Designing a minibinder for a Digitaria exilis helical domain protein

The target is the bifunctional inhibitor/plant lipid transfer protein/seed storage helical domain-containing protein from Digitaria exilis.

Target sequence: MLVLAVGVSVQVTGVKNIGCRNSEKQRILHDCARLLRHDDLPIIVGRDSLCCCAVRAVPHKNMTCIAGLLTDAEKKLHSADKIQRLEPLC

Starting minibinder: GSGMSIDELMRALIKALDSEGISFESGSSEERLERFLKRFRKKSKEEKKEYIIRIFKYIVEAARDSGMEVSDEVVRLIKELLEVIEEQ

Predicted complex (target, then binder):
Amino acid sequence: MLVLAVGVSVQVTGVKNIGCRNSEKQRILHDCARLLRHDDLPIIVGRDSLCCCAVRAVPHKNMTCIAGLLTDAEKKLHSADKIQRLEPLC
Amino acid sequence: GSGMSIDELMRALIKALDSEGISFESGSSEERLERFLKRFRKKSKEEKKEYIIRIFKYIVEAARDSGMEVSDEVVRLIKELLEVIEEQ
Repeated sequence: MLVLAVGVSVQVTGVKNIGCRNSEKQRILHDCARLLRHDDLPIIVGRDSLCCCAVRAVPHKNMTCIAGLLTDAEKKLHSADKIQRLEPLC
Repeated sequence: GSGMSIDELMRALIKALDSEGISFESGSSEERLERFLKRFRKKSKEEKKEYIIRIFKYIVEAARDSGMEVSDEVVRLIKELLEVIEEQ
């Protein structure tokens, strides 16, 4: 016999998908493209840039969620690590 | 040149960019400098020059993306960095 719920607990976890949408990912990949190359150069970004506007449009600037939406093909073209590093830069 | 070391010039560059609304990586100024120096010191003289030139290109692009021109102070600091590297 299974007891269904023990109590209401906060959640769940698809953490990398909570609070972000594929359209927000596409905007990040478009407006931040030159910052996301796989290279050893630092991320250098204007806080008023279109890239940072796209970052701020994501709830809580949740770049972990955005990185979690990348397909394998997108990860080959764009650095998931650099995406995650955008949050404190904007 | 100015008599400043690479460390001092980079610290000044990061500070100048911050004051102009351009983020150069994240973290405290000292953490950013330490990460830069870790990568930079592994490079040959010619690789160091190229790395600084590519960083300057990215600074110019970041300024342009924000509707700004690169400041004279930033240009001076880049020029001094390249001069110090050449003297190594």

All structures and outcomes here are computed, and none comes from an experiment.

The first mutant, S66Y, is predicted to bind more weakly than the starting design. S66, in the binder's third helix, only grazes target G46, D48 and S49. The tyrosine rests against G46 and D48 but adds no hydrogen bond, so a bulky ring may be a poor fit beside this polar stretch. The starting design remains the incumbent, meaning the best so far.

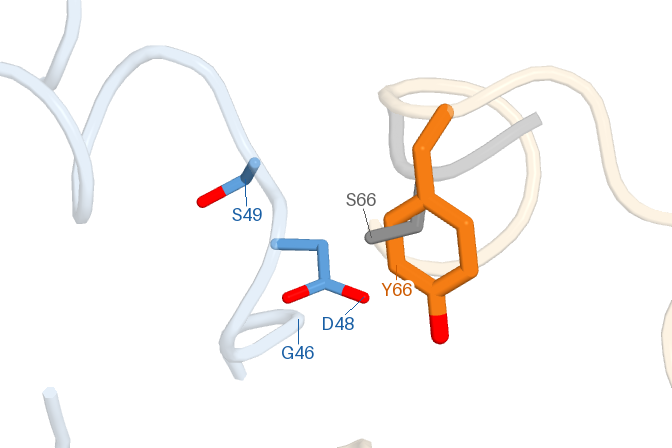
S66Y beside target G46, D48 and S49, with the old side chain gray, the new one orange and target residues blue. Throughout, dashed lines are the polar contacts of just the one model drawn; a bond that most other predictions lack is treated as absent in the text.

D65A, one position earlier in that helix, is disfavored by the calculation. The aspartate forms a salt bridge with target R34, whereas alanine has no charge and merely brushes target S49. Losing that pairing with little in return is the likely cost, and D65 stays.

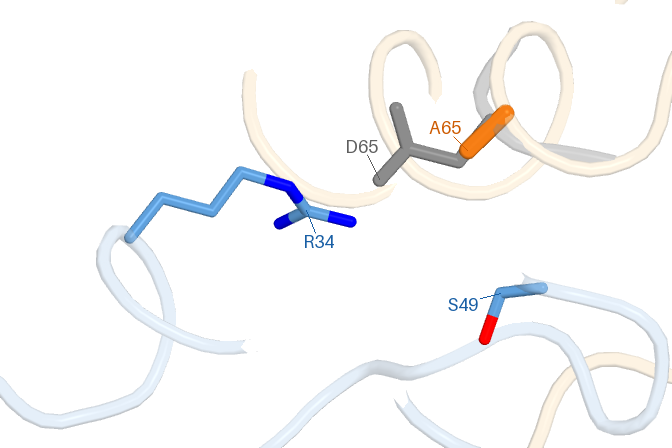
D65A with target R34 and S49.

I22V+S66N leaves predicted binding about the same. In the binder's strand, valine skims target residues I44 through R47 just as isoleucine does. N66 lies against target G46 and D48 and hydrogen bonds to the backbone of R47 and D48, a natural job for an amide. Binder I55 and D65 also pick up packing, while binder Y58 loses its hydrogen bond to target D39. The new contacts bring no net benefit, and neither swap is kept.

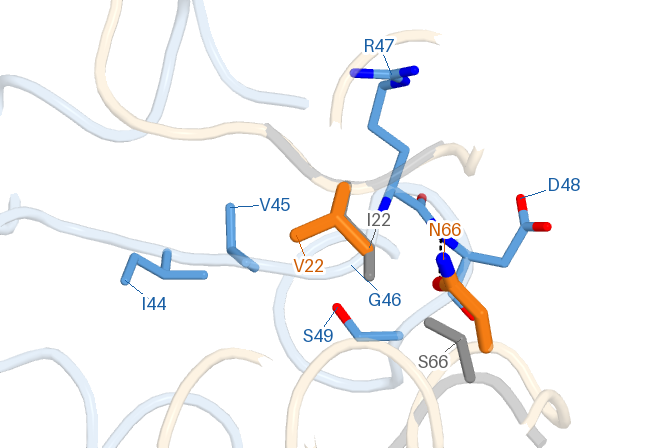
I22V+S66N along target I44 through S49.

S26A makes no appreciable difference to the prediction. This binder loop serine sits against target P88 and L89, and alanine touches them more lightly, while a salt bridge appears between binder D18 and target R47. The serine's hydroxyl seems dispensable, but the incumbent stands.

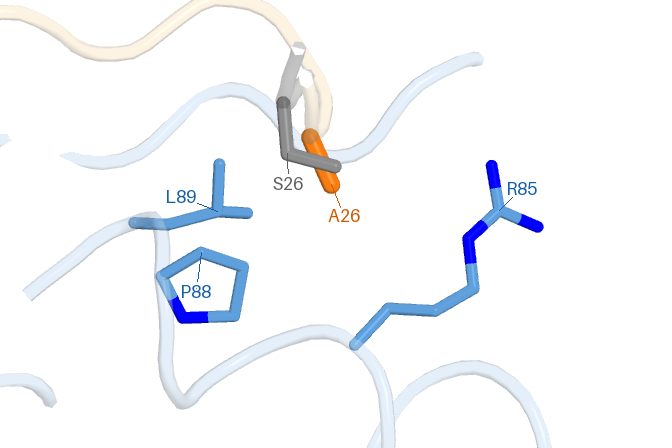
S26A near target R85, P88 and L89.

For R39I+D65N, the calculation again shows little change. R39, in the binder's second helix, sits close to the like charge of target R85, and isoleucine removes that pairing and contacts target D40. Meanwhile N65 gives up the salt bridge to target R34, and binder Y58 loses its hydrogen bond to target D39. Relief at position 39 may offset a loss at 65, though the swaps are not tested separately. Neither carries forward.

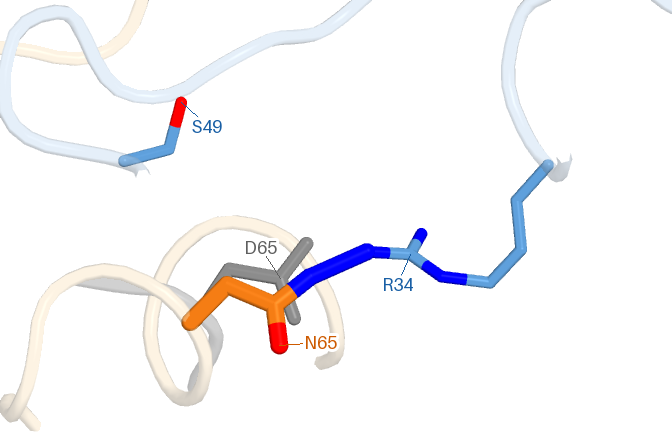
D65N with target R34 and S49.

S23N+E25D is predicted to bind more tightly and becomes the incumbent. Position 23 is in the binder strand that pairs with the target's strand. Asparagine keeps the serine's backbone pairing with target V45, its hydrogen bonds to R47 and the L89 backbone, and its contact with L89, and it adds packing against R47. In the following loop, the shorter D25 keeps its contact with target P42 and backbone pairing with I43, but loses the packing on I43 and the salt bridge to R85.

Elsewhere, salt bridges form from binder D18 to target R47 and from binder R54 to target D39, and binder I55 shifts from target P42 to L41. A snugger fit around R47 is a plausible explanation, but the gain belongs to the pair.

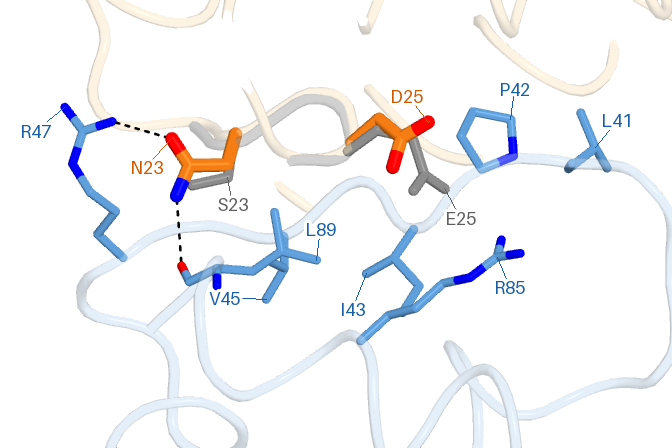
S23N+E25D with target P42, I43, V45, R47, R85 and L89.

N23S+E61D is predicted to weaken binding relative to this new incumbent. Restoring serine preserves the hydrogen bonds at position 23 but removes the packing against target R47. In the third helix, D61 still contacts target R34 and forms a salt bridge with it, as glutamate does. Binder S26 also comes away from target P88. The smaller residue at 23, the shorter reach at 61, or both could be responsible, and the mutant is dropped.

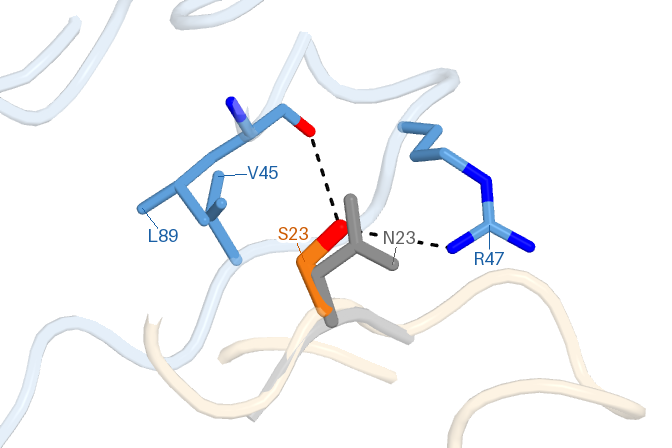
N23S with target V45, R47 and L89.

K79E is essentially neutral in the calculation. Neither residue makes lasting contact with the target from this spot in the binder's fourth helix, which probably explains why even a charge reversal passes unnoticed. K79 is retained.

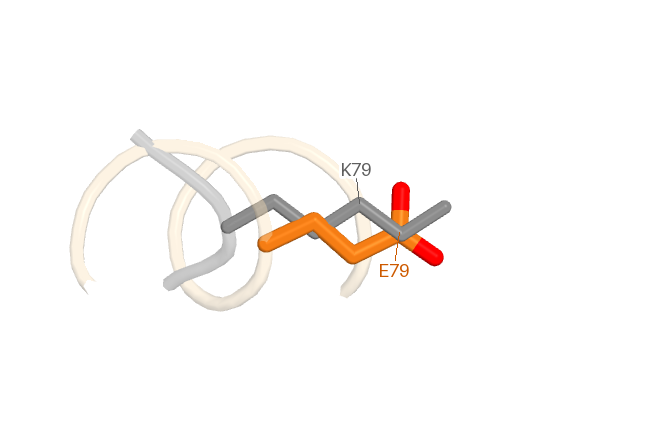
K79E, with no target residue close enough to draw.

N23S+E61N is predicted to bind much more weakly. Serine again loses the packing against target R47, while N61 still touches target R34 but cannot form a salt bridge. The comparison with N23S+E61D is useful because the mutants differ only at position 61. Aspartate and asparagine are similar in size, so the steeper drop points to the value of a negative charge facing R34. The incumbent keeps N23 and E61.

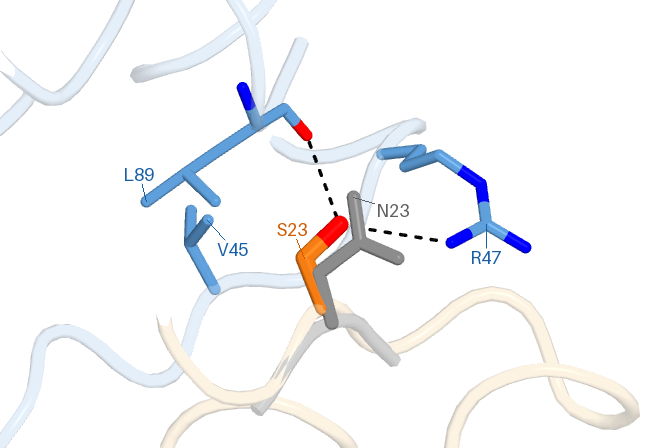
N23S beside target V45, R47 and L89.

With G3N, predicted binding hardly moves. The position lies in the loop at the binder's N terminus, where neither glycine nor asparagine engages the target consistently. The swap is not kept.

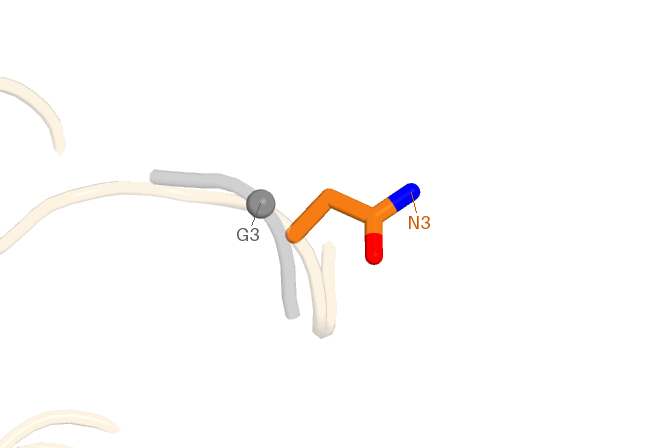
G3N, with no target residue near enough to show.

The calculation strongly disfavors G21I+D25Y. These swaps sit in the loops on either side of the binder's strand. I21 keeps the backbone hydrogen bond to target R47, but Y25 loses the backbone pairing with target I43 and only grazes P42 and L89. The salt bridge from binder D18 to target R47 disappears, as do the contacts from binder I55 and Y58 to target L41 and D39, respectively. Binder R32 also ends up near the like charge of target R85.

A little new contact from binder I22 and Y58 does not make up for this. Bulky residues may distort the ends of the paired strand, although neither swap can be blamed alone. Both are discarded.

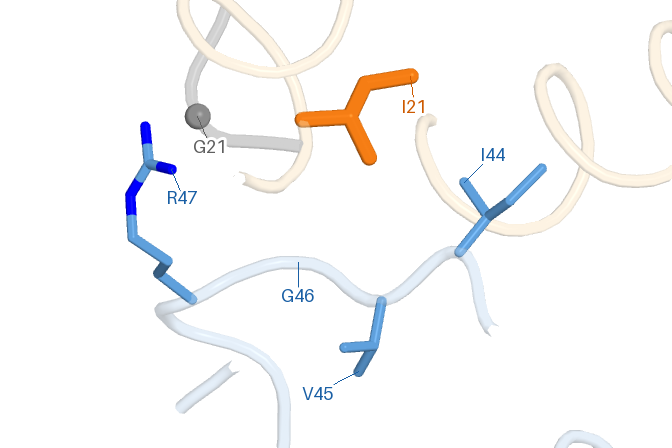
G21I next to target I44, V45, G46 and R47.

The N23K mutant is predicted to bind more weakly. Lysine preserves the backbone pairing with target V45 and still lies against R47 and L89, but the hydrogen bonds to R47 and the L89 backbone are gone. Binder D18 loses its hold on R47 too. Lysine's side chain cannot accept a hydrogen bond and brings positive charge up to an arginine, which likely makes it a poor substitute. N23 stays.

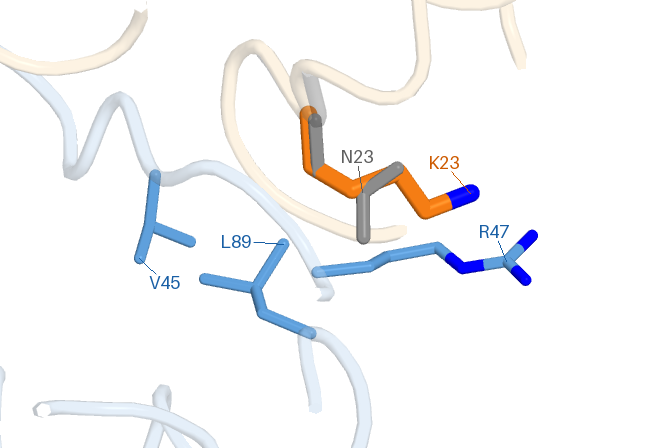
N23K with target V45, R47 and L89.

D65I is predicted to weaken binding sharply. Isoleucine trades the salt bridge to target R34 for contact with S49, and binder S26, I55 and Y58 lose interactions with target P88, L41 and D39, respectively. Together with D65A, this suggests that nonpolar side chains are ill suited to this polar site. The wider losses may account for the size of the drop, and the aspartate remains.

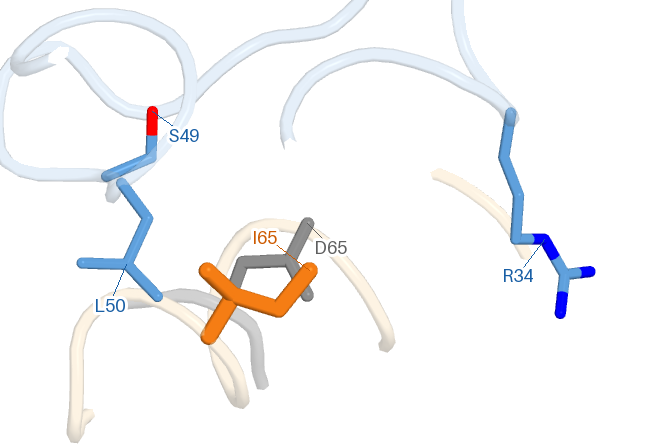
D65I with target R34, S49 and L50.

I22S is disfavored by the calculation. Isoleucine only skims the target's strand, and serine does much the same while losing touch with target I44. The nearby loop rearranges: binder D25 leaves target P42 for I43 and a salt bridge with R85, and binder S26 leaves target P88 and L89. The direct contacts hardly explain the outcome. Since valine is tolerated here alongside S66N, a branched hydrophobic residue may help support the binder's strand. I22 is kept.

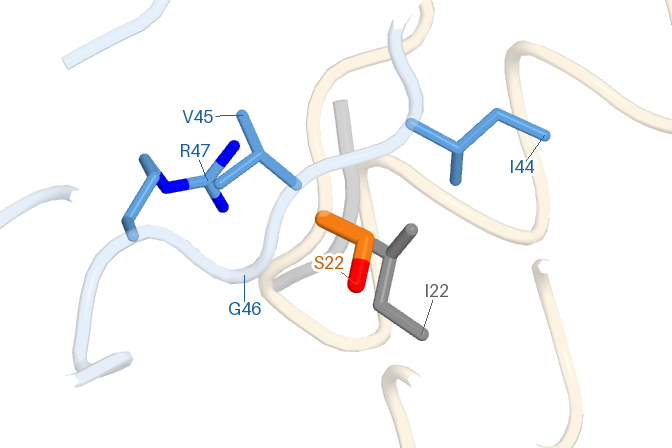
I22S along target I44, V45, G46 and R47.

K43R has little effect on predicted binding. From this binder loop, either basic side chain forms a salt bridge with target D40, so the charge seems able to do its job in either form. Binder R54 loses its salt bridge to target D39 without an evident net penalty. The incumbent is unchanged.

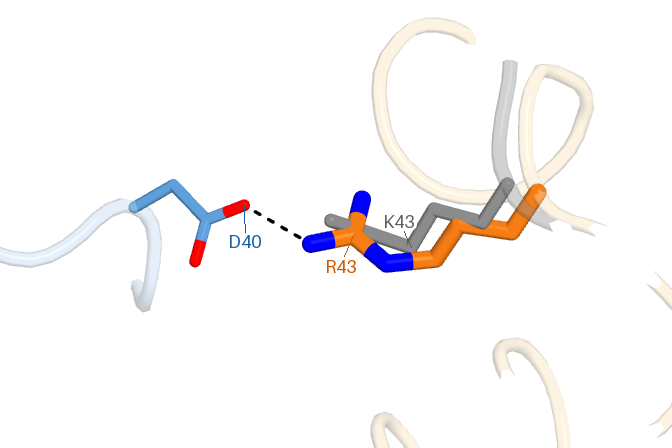
K43R facing target D40.

S28E is predicted to strengthen binding and takes over as the incumbent. The serine, in the loop after the binder's strand, has no persistent target contact, whereas glutamate reaches target R85 and forms a salt bridge. Binder D25 also forms a salt bridge with R85 and settles against it and target I43. In exchange, binder S26 leaves target P88 and L89, and binder R54 loses its pairing with target D39. Surrounding R85 with acidic groups probably outweighs those losses.

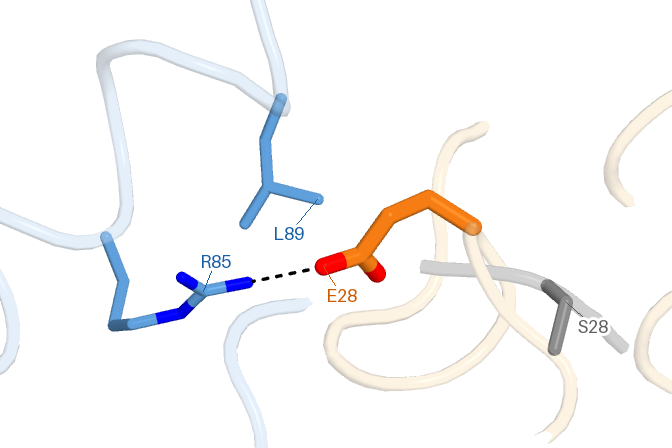
S28E with target R85 and L89.

E28Y+R32Q is predicted to bind about as well as the incumbent. Y28 exchanges the salt bridge to target R85 for packing against P88, a good partner for an aromatic ring. In the second helix, Q32 removes a positive charge that sits near target R85, and binder I55 regains contact with target P42. Less repulsion and more packing may balance the lost attraction, but the individual effects are unresolved. E28 and R32 stay.

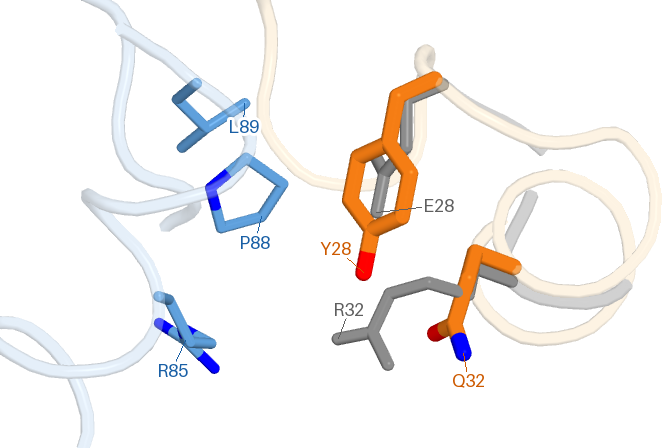
E28Y+R32Q with target R85, P88 and L89.

Y58K is neither favored nor disfavored to any clear degree. From the third helix, tyrosine hydrogen bonds to target R37 and D39 and lies against L41 and I44. Lysine keeps that nonpolar contact and finds a hydrogen bond to the backbone of target R34, but it gives up the tyrosine's hydrogen bonds and puts positive charge near R37. Binder E61 also loses packing against R34. The contacts do not fully explain this tolerance, though the preserved contact with L41 and I44 may be what counts. Y58 is retained.

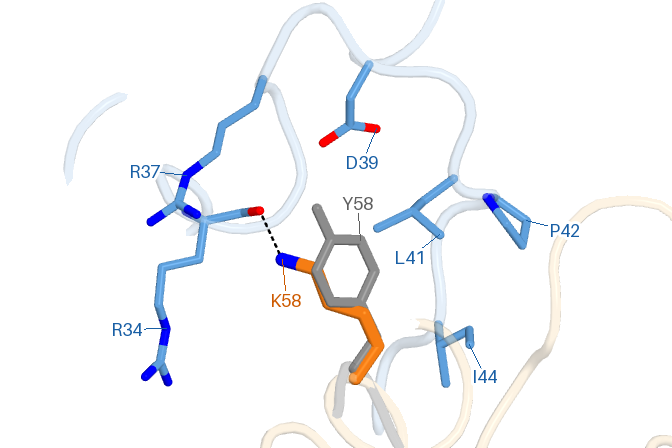
Y58K among target R34, R37, D39, L41, P42 and I44.

The best design overall carries S23N+E25D+S28E. It is predicted to bind much more tightly than the starting design, and its interface is modelled with confidence.

Final sequence: GSGMSIDELMRALIKALDSEGINFDSGESEERLERFLKRFRKKSKEEKKEYIIRIFKYIVEAARDSGMEVSDEVVRLIKELLEVIEEQ

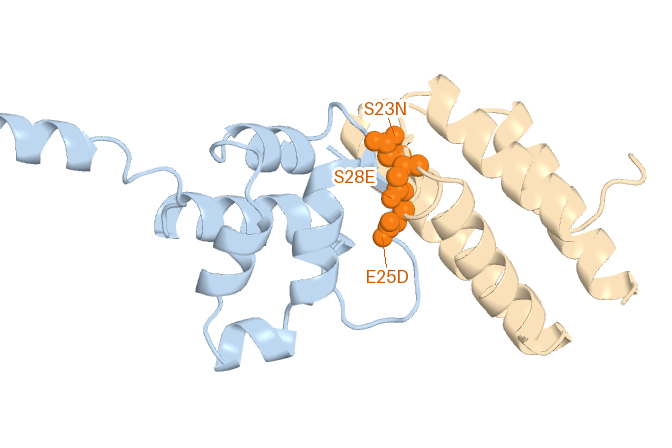
The final complex, with the target pale blue, the binder pale orange and side chains that differ from the start as orange spheres.

For this target, the predictions favor a binder whose backbone at positions 21, 23 and 25 pairs with target R47, V45 and I43. Position 23 suits a neutral hydrogen-bonding side chain, with asparagine in the best design, and position 22 suits a branched hydrophobic one. Binder F24, Y51, Y58, I59 and A62 cover the nonpolar patch of target L41, P42 and I44, though of these only Y58 is varied, and it tolerates lysine.

Around that center, the calculation favors complementary charge: acids at binder 61 and 65 for target R34, at 25 and 28 for R85, and at 18 for R47, plus a basic residue at 43 for D40. It disfavors lysine at 23, serine at 22, tyrosine at 66, nonpolar residues at 65, loss of the charge at 61, and bulky residues placed together at 21 and 25. The swaps at 3 and 79, away from the interface, offer no predicted gain.